Side-chain swaps in a minibinder against an Ignisphaera UPF0113 protein

The target was a UPF0113 domain-containing protein from Ignisphaera, or possibly one domain of it. Its binding site combined a helix face with neighboring strands and loops, and was largely nonpolar.

Target sequence: MVEKQLINSVKVLIKDFINKCYSEELFTHLENAFDILSFSSRRRWTKIMLQPVATREIVLKSSKKLRIIGGGILAGWMWKGKFIPSPHLYNFIYDNYQKIGCAVSSKPQGVRAFLYGNDLLLVSLEKVLPPIEKGKYIAVIDSEDFKAIGIGMMLYSEDEIAELIKRGQMLTAIVKNVFDLGIHVRDEMFFI

Starting minibinder, 63 residues: MEDQEEWIKRLVRERIKDMSPDNRKLAFKFLVEYVRILIANGLPLYQLMFEEGGKPVLVDFSV

Modelled complex:
Amino acid sequence: MVEKQLINSVKVLIKDFINKCYSEELFTHLENAFDILSFSSRRRWTKIMLQPVATREIVLKSSKKLRIIGGGILAGWMWKGKFIPSPHLYNFIYDNYQKIGCAVSSKPQGVRAFLYGNDLLLVSLEKVLPPIEKGKYIAVIDSEDFKAIGIGMMLYSEDEIAELIKRGQMLTAIVKNVFDLGIHVRDEMFFI
Amino acid sequence: MEDQEEWIKRLVRERIKDMSPDNRKLAFKFLVEYVRILIANGLPLYQLMFEEGGKPVLVDFSV
Repeated sequence: MVEKQLINSVKVLIKDFINKCYSEELFTHLENAFDILSFSSRRRWTKIMLQPVATREIVLKSSKKLRIIGGGILAGWMWKGKFIPSPHLYNFIYDNYQKIGCAVSSKPQGVRAFLYGNDLLLVSLEKVLPPIEKGKYIAVIDSEDFKAIGIGMMLYSEDEIAELIKRGQMLTAIVKNVFDLGIHVRDEMFFI
Repeated sequence: MEDQEEWIKRLVRERIKDMSPDNRKLAFKFLVEYVRILIANGLPLYQLMFEEGGKPVLVDFSV
């Protein structure tokens, strides 16, 4: 059972993320099209899913008889009051709205390295997809097909990246690998 | 040529084959309708969670 108070705090975190990385209009579209569901399987993390409104009635009917407890697009996780977006959320938004924010795109070599669990190096950076902030979670995007391949944490601000480029510090790690689609992340935190 | 309805049924059968027999029987009709709704609304085929024996079980419809 999802508590109403917990749903409100999750909704605020997702709203802030979407408004910052995309737009208020996009959040309004998502809020109208999806129910926001949260699951706490242990005491520390919450899995967040966007369940299409179109399926609401059949899911409610089924949950009383079949014990269907939720579903939809994996939006991400909430841990210690922080929202960690999922690559699936980025990919859904790109597929339906052709927008990417709070991300960097990577050249093919960097994509391969990231999928092996390595950090993203400056030399592999193709483009900053603003806004980005030092210490904040962002998607690593494949520059060839615009798919999010993982989530990282920015190690430098956009201004600092520009300075690193000026100084030729191209082997500097600029995104710390947090999660990639090529490596299983620990079960309960990122998957059911 | 397999029509969409038969394709949906085949997908659902494959993805629930490891559920208990009782839950498979109850789930099949509702899951076919669930996938049908997703397709009709242009939505991706993604995961759905059930509770079986008090534990969450994930059924992934992605292709």

The binder's second helix lay against the target from A54 to L66. The following loop covered target P52 and I73, and the first strand formed backbone hydrogen bonds with target R67, I69 and G70. All structures and binding effects here were computed, not measured.

The first step swapped I37, which touched target A54 and I58 from the binder's second helix, for leucine. Predicted binding was about the same, and the starting design stayed. L37 kept I58 but lost A54, suggesting that the exact branching of this side chain mattered little.

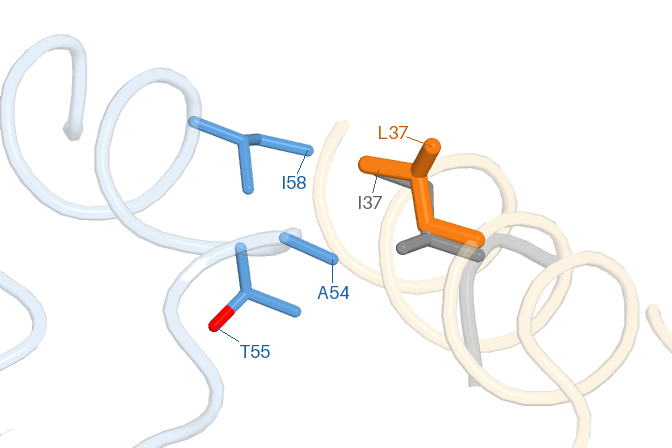
Binder swap I37L, with the old side chain in gray, the new one in orange, and target A54, T55 and I58 in blue. Dashes in these pictures mark polar contacts in a single prediction; the text goes by what most predictions agree on, which may be fewer bonds.

E51Q removed a charge from the binder's first strand, where E51 shared a backbone hydrogen bond with target R67. The swap left predicted binding essentially unchanged and was not kept. Q51 retained that bond, which needs no particular side chain, and rested against target R67 and I69.

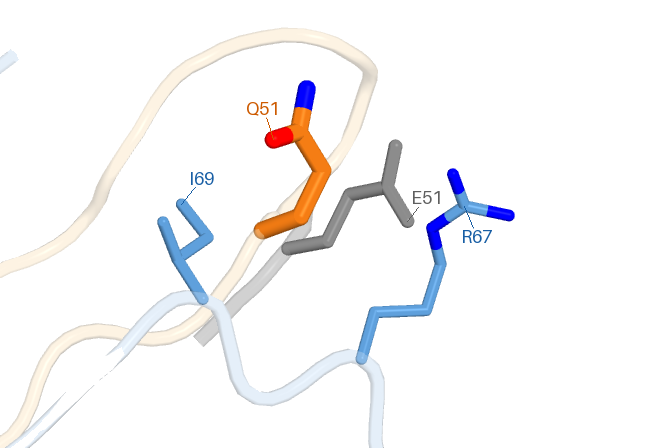
E51Q beside target R67 and I69.

In the binder's loop, L43V shortened a residue that lay on target P52. No real change in binding was predicted, so leucine stayed. Valine touched target F34, P52 and I73, while binder Y46 lost P52, and the gains and losses may have balanced.

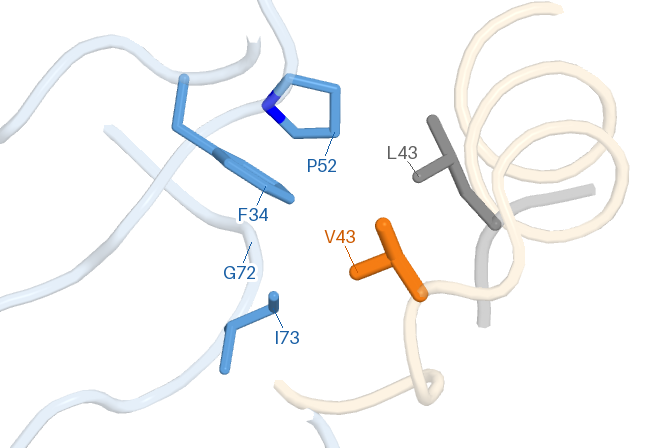
L43V with target F34, P52 and I73.

The next step paired A40K, at a helix position without lasting target contact, with M49F in the first strand. Binder M49 had touched target F39, I69 and I192. Predicted binding held level, and the pair was set aside. K40 made no stable contact either, while F49 met target K47, M49 and I69 and preserved the backbone bonds to I69 and G70. Either both swaps were neutral or their effects cancelled.

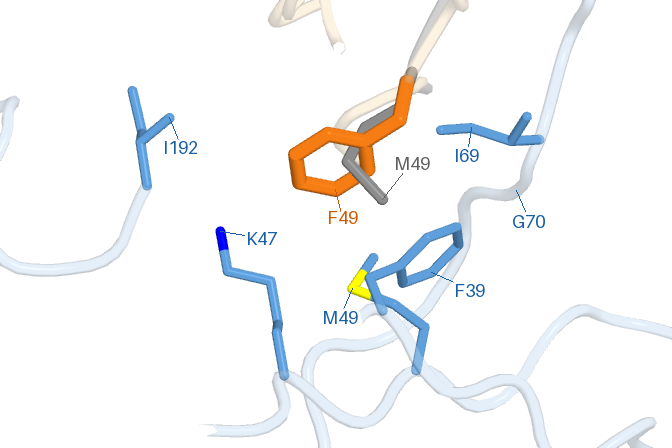
Binder M49F among target F39, K47, M49, I69 and I192.

M49F was then made alone, replacing the same methionine contacts. Predicted binding was stronger, making this the best design so far. The ring lay against target M49 and G70 with the backbone bonds intact, and binder L38 gained target T55. A flat ring may have suited the surface over glycine in this setting. The comparison also implied that A40K had offset the gain, although its contacts did not show how.

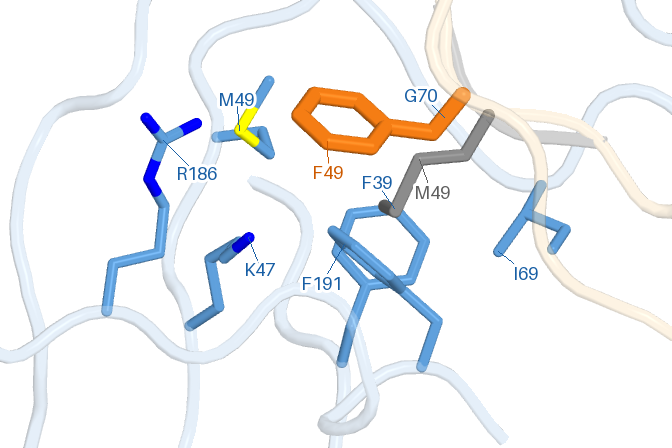
Binder M49F near target K47, M49, I69 and G70.

With F49 carried forward, Y34N put a small polar residue in place of a helix tyrosine that touched target T55 and V59. Binding was predicted to be much the same, and tyrosine was retained. N34 contacted target T55 and I58, and binder Y46 gained a hydrogen bond to T55, perhaps compensating for the missing ring.

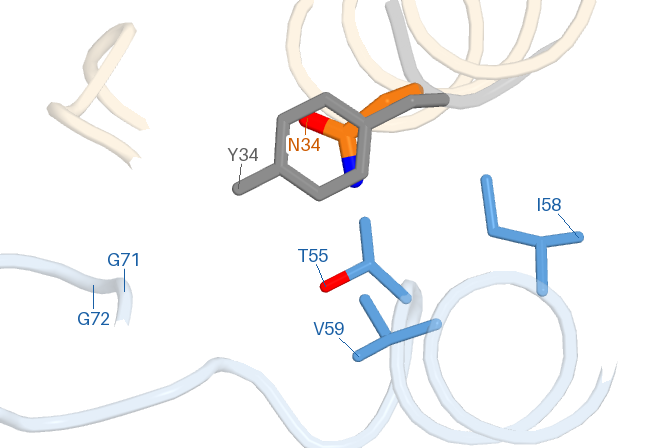
Y34N with target T55, I58 and V59.

Y46L changed the loop residue covering target P52, G72 and I73. It made no appreciable difference to predicted binding and was not adopted. Leucine reached the same residues, so this patch apparently did not require an aromatic ring.

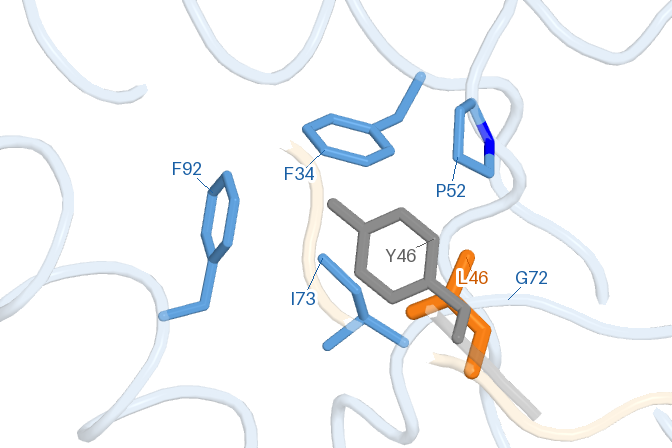
Y46L beside target P52, G72 and I73.

Two helix swaps came together in F30V and Y34E. F30 had rested on target I58, S62 and I68, and Y34 on target T55 and V59. Predicted binding was far weaker, and both were discarded. The binder could not be placed reliably, leaving no new contacts to interpret. Removing both rings while bringing a charge toward a mostly nonpolar surface plausibly undermined the helix's fit.

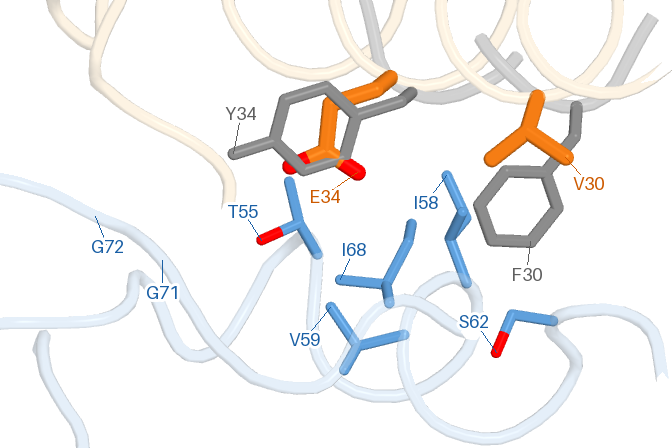
F30V and Y34E with target T55, I58, V59, S62 and I68.

N41D and L43F altered the junction of helix and loop, where N41 touched target A54 and L43 touched target P52. The pair was predicted to impair binding greatly and was dropped. D41 only grazed A54, whereas F43 contacted target F34 and P52. A carboxylate beside a nonpolar patch could have been costly, as could a bulky ring in the loop, but neither was tested alone.

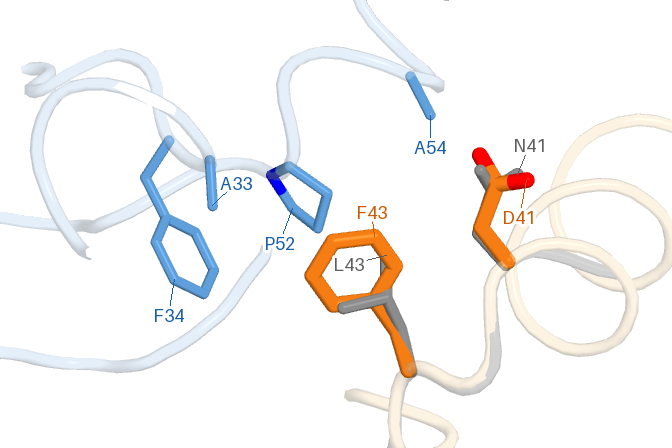
N41D and L43F near target F34, P52 and A54.

F30A cut the ring lying on target I58, S62 and I68 back to a methyl group. Predicted binding weakened, so F30 stayed. Alanine scarcely reached I58 and lost the others. The phenylalanine had probably supplied the bulk needed to span the target's helix and the loop carrying I68.

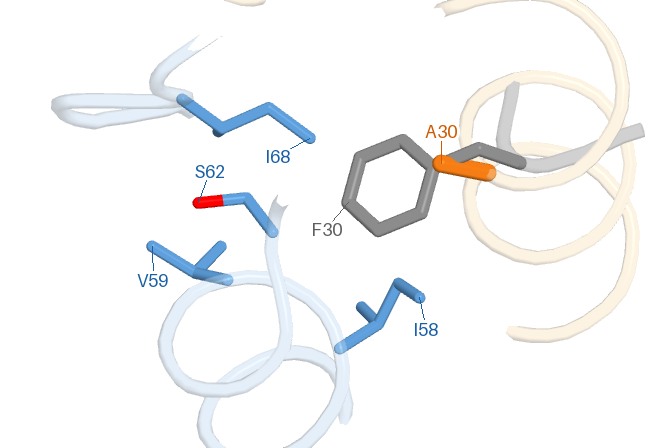
F30A facing target I58, S62 and I68.

Y46M offered a flexible side chain in place of the tyrosine on target P52, G72 and I73. The prediction for binding hardly moved, and the best design so far stood. Like leucine, methionine preserved those contacts, supporting the idea that a sizeable nonpolar group was enough here.

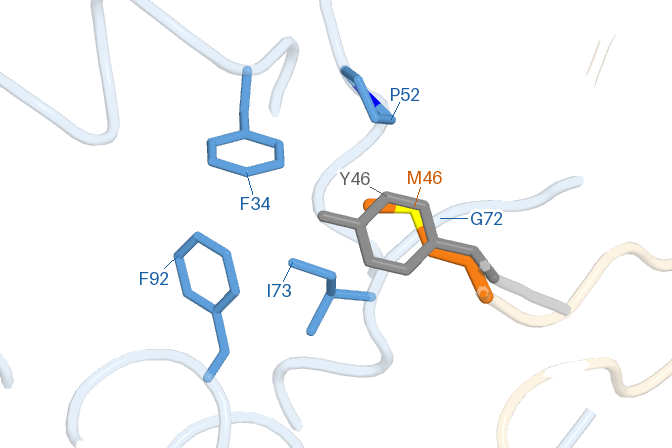
Y46M beside target P52, G72 and I73.

The following step combined N41V, next to target A54, with P56L in the binder's second strand, where proline touched target F191. Together they were predicted to impair binding, and neither was kept. V41 still met A54, while L56 contacted target I69 instead of F191. Losing proline's rigidity or placing a beta-branched residue in a helix might have been responsible; the contacts did not settle which.

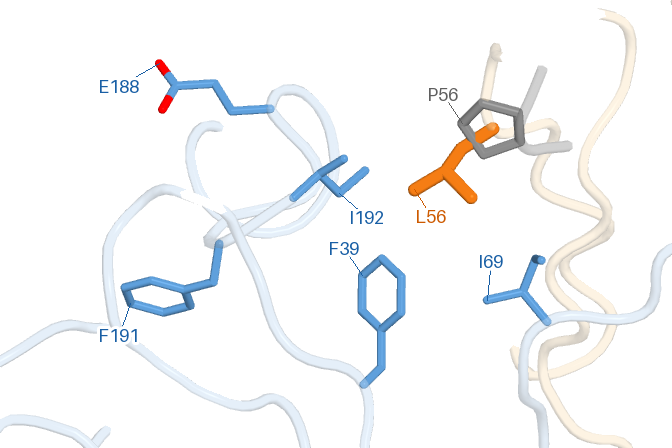
P56L with target I69, F191 and I192.

F30V was next made by itself, again replacing the ring against target I58, S62 and I68. Predicted binding was weaker, and the swap was rejected. Valine held only I58, so, as with alanine, nonpolar character without reach seemed insufficient. The loss was smaller than with F30V and Y34E together, suggesting that the glutamate had added to that earlier penalty.

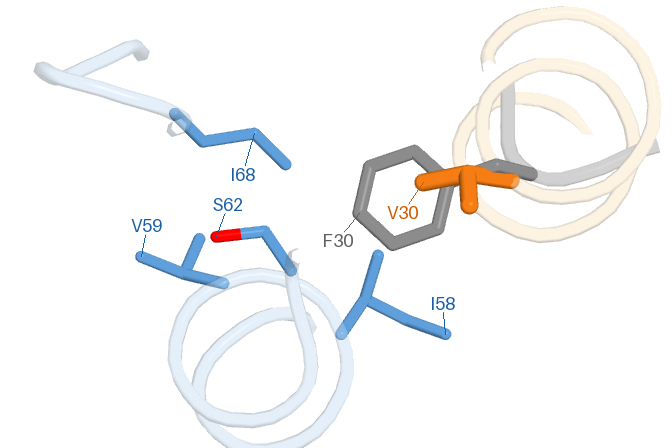
F30V facing target I58, S62 and I68.

Y34Q and F49L replaced the tyrosine on target T55 and V59 and the phenylalanine on target M49 and G70. This variant had weaker predicted binding and was left behind. Q34 touched target I58 and V59, and L49 touched target I69 and G70 while keeping its backbone bonds. The earlier tolerance of Y34N hinted that leucine fitted position 49 poorly, but glutamine need not behave like asparagine.

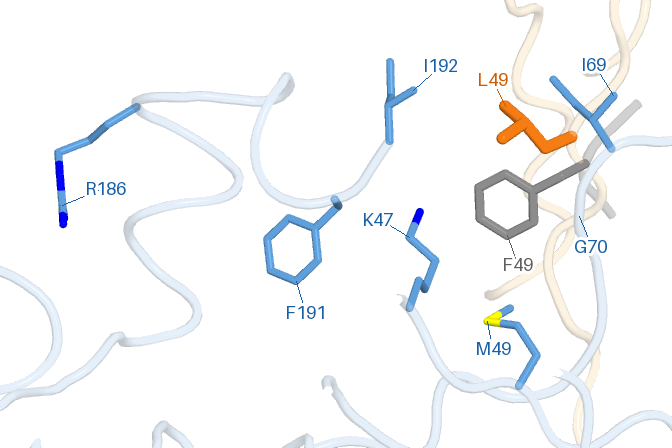
Binder F49L near target M49, I69 and G70.

E51Q was revisited in the design carrying F49. Here E51 formed a salt bridge with target R67 in addition to the backbone bond, and touched target I69. This time the swap was predicted to impair binding, and glutamate stayed. The binder shifted on the target, with Q51 lying against R67 and hydrogen bonding to the backbone of target L66. The charge probably mattered once it was paired with arginine, which would explain why the same swap was neutral in the starting design, where that bridge was absent.

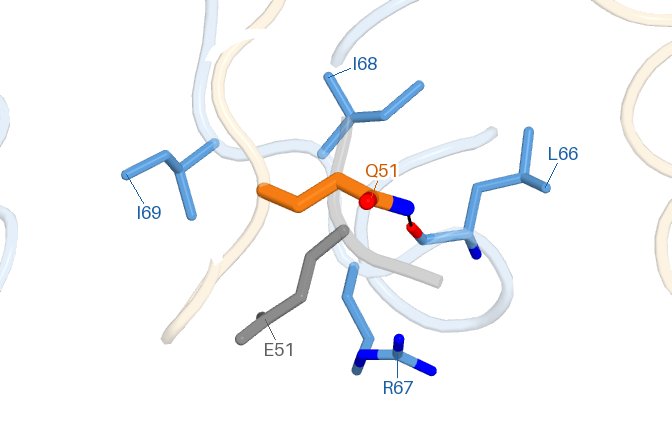
E51Q with target L66, R67 and I69.

P44Y and F50M changed a loop proline that touched target F92 and a strand phenylalanine that lay on target L66 and I68. Predicted binding fell sharply, and the pair was discarded. Y44 found no lasting partner, and M50 only brushed the target from L66 to I69. Both positions lost nonpolar packing, so either swap could have caused the drop.

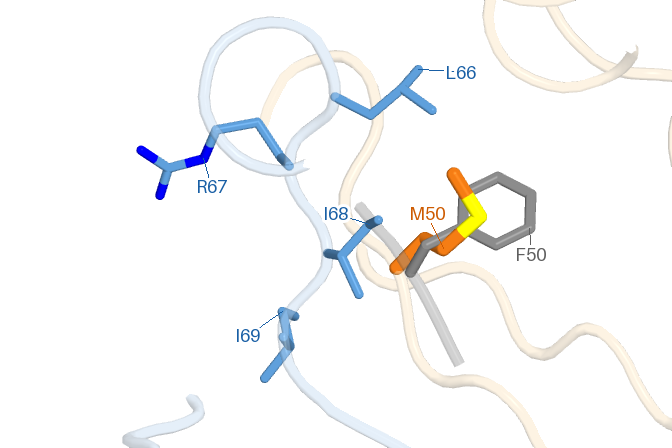
F50M along target L66, R67, I68 and I69.

Q47P placed a proline in the loop just before the first strand, where glutamine made a backbone hydrogen bond with target G72. The swap was predicted to improve binding and gave a new best design so far. P47 kept the bond, and binder Y34 gained a hydrogen bond to target Q51 and contact with I58, although binder P44 left target F92. Proline restricts the backbone while its carbonyl can still accept a hydrogen bond, so it may have held the loop in a suitable shape.

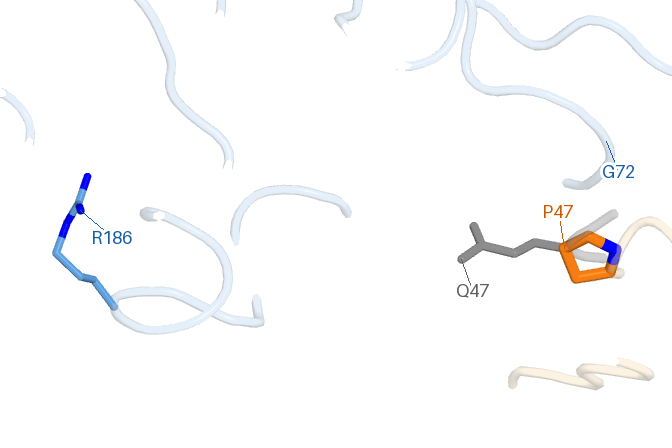
Q47P with target G72 and R186.

On the design carrying P47, L48M and F49M changed adjacent strand residues. L48 had only skimmed target Q51, I68, G70 and G71, while F49 now lay on target I69 and G70. Predicted binding strengthened, and both swaps were kept. M48 settled against target I68, and binder M49 touched target I69, G70 and I192 with its backbone bonds preserved. Binder F30 also gained target L66 and I68. Closer packing around I68 was a plausible cause, though the separate contributions of the swaps remained unknown.

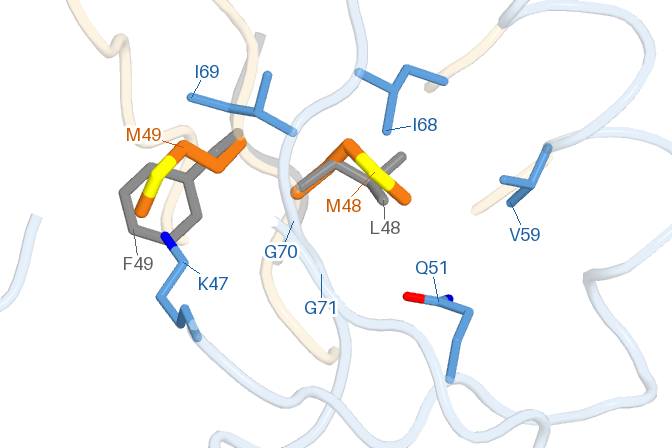
L48M and F49M among target Q51, I68, I69 and G70.

This was the best design overall, with far stronger predicted binding than the start. Because position 49 had returned to methionine, it differed from the start only by Q47P and L48M.

Final sequence: MEDQEEWIKRLVRERIKDMSPDNRKLAFKFLVEYVRILIANGLPLYPMMFEEGGKPVLVDFSV

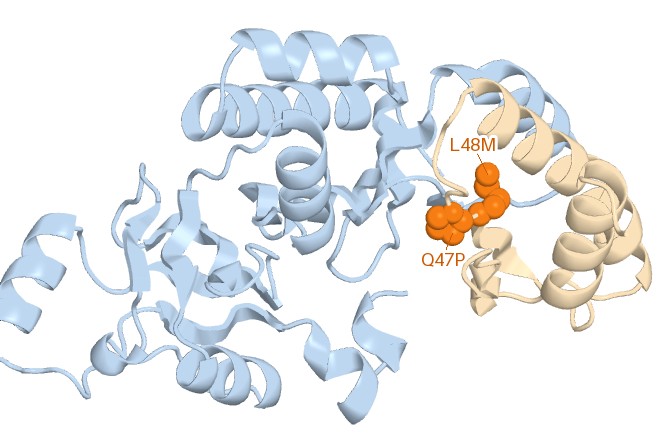
The final complex, with the target in pale blue, the binder in pale orange, and the side chains changed by Q47P and L48M as orange spheres.

Taken together, the predictions favored a binder that covered the target's nonpolar surface around I58, L66 and I68 while hydrogen bonding to its backbone between R67 and G72. On the binder, this meant a large ring at position 30, proline at 47, methionine at 48 alongside methionine at 49, and glutamate at 51 to pair with target R67. Phenylalanine was preferred at 49 in the starting context, so that choice may depend on its neighbors. Binder positions 37, 43 and 46 accepted some other nonpolar side chains, and 34 tolerated asparagine, though tyrosine there ultimately bonded to target Q51.

The predictions argued against shrinking binder F30 or neutralizing E51 once its salt bridge had formed. Less certainly, since the evidence came from paired swaps, they also disfavored acidic residues at 34 and 41, a ring at 43, leucine at 49, and the replacement of P44, F50 or P56.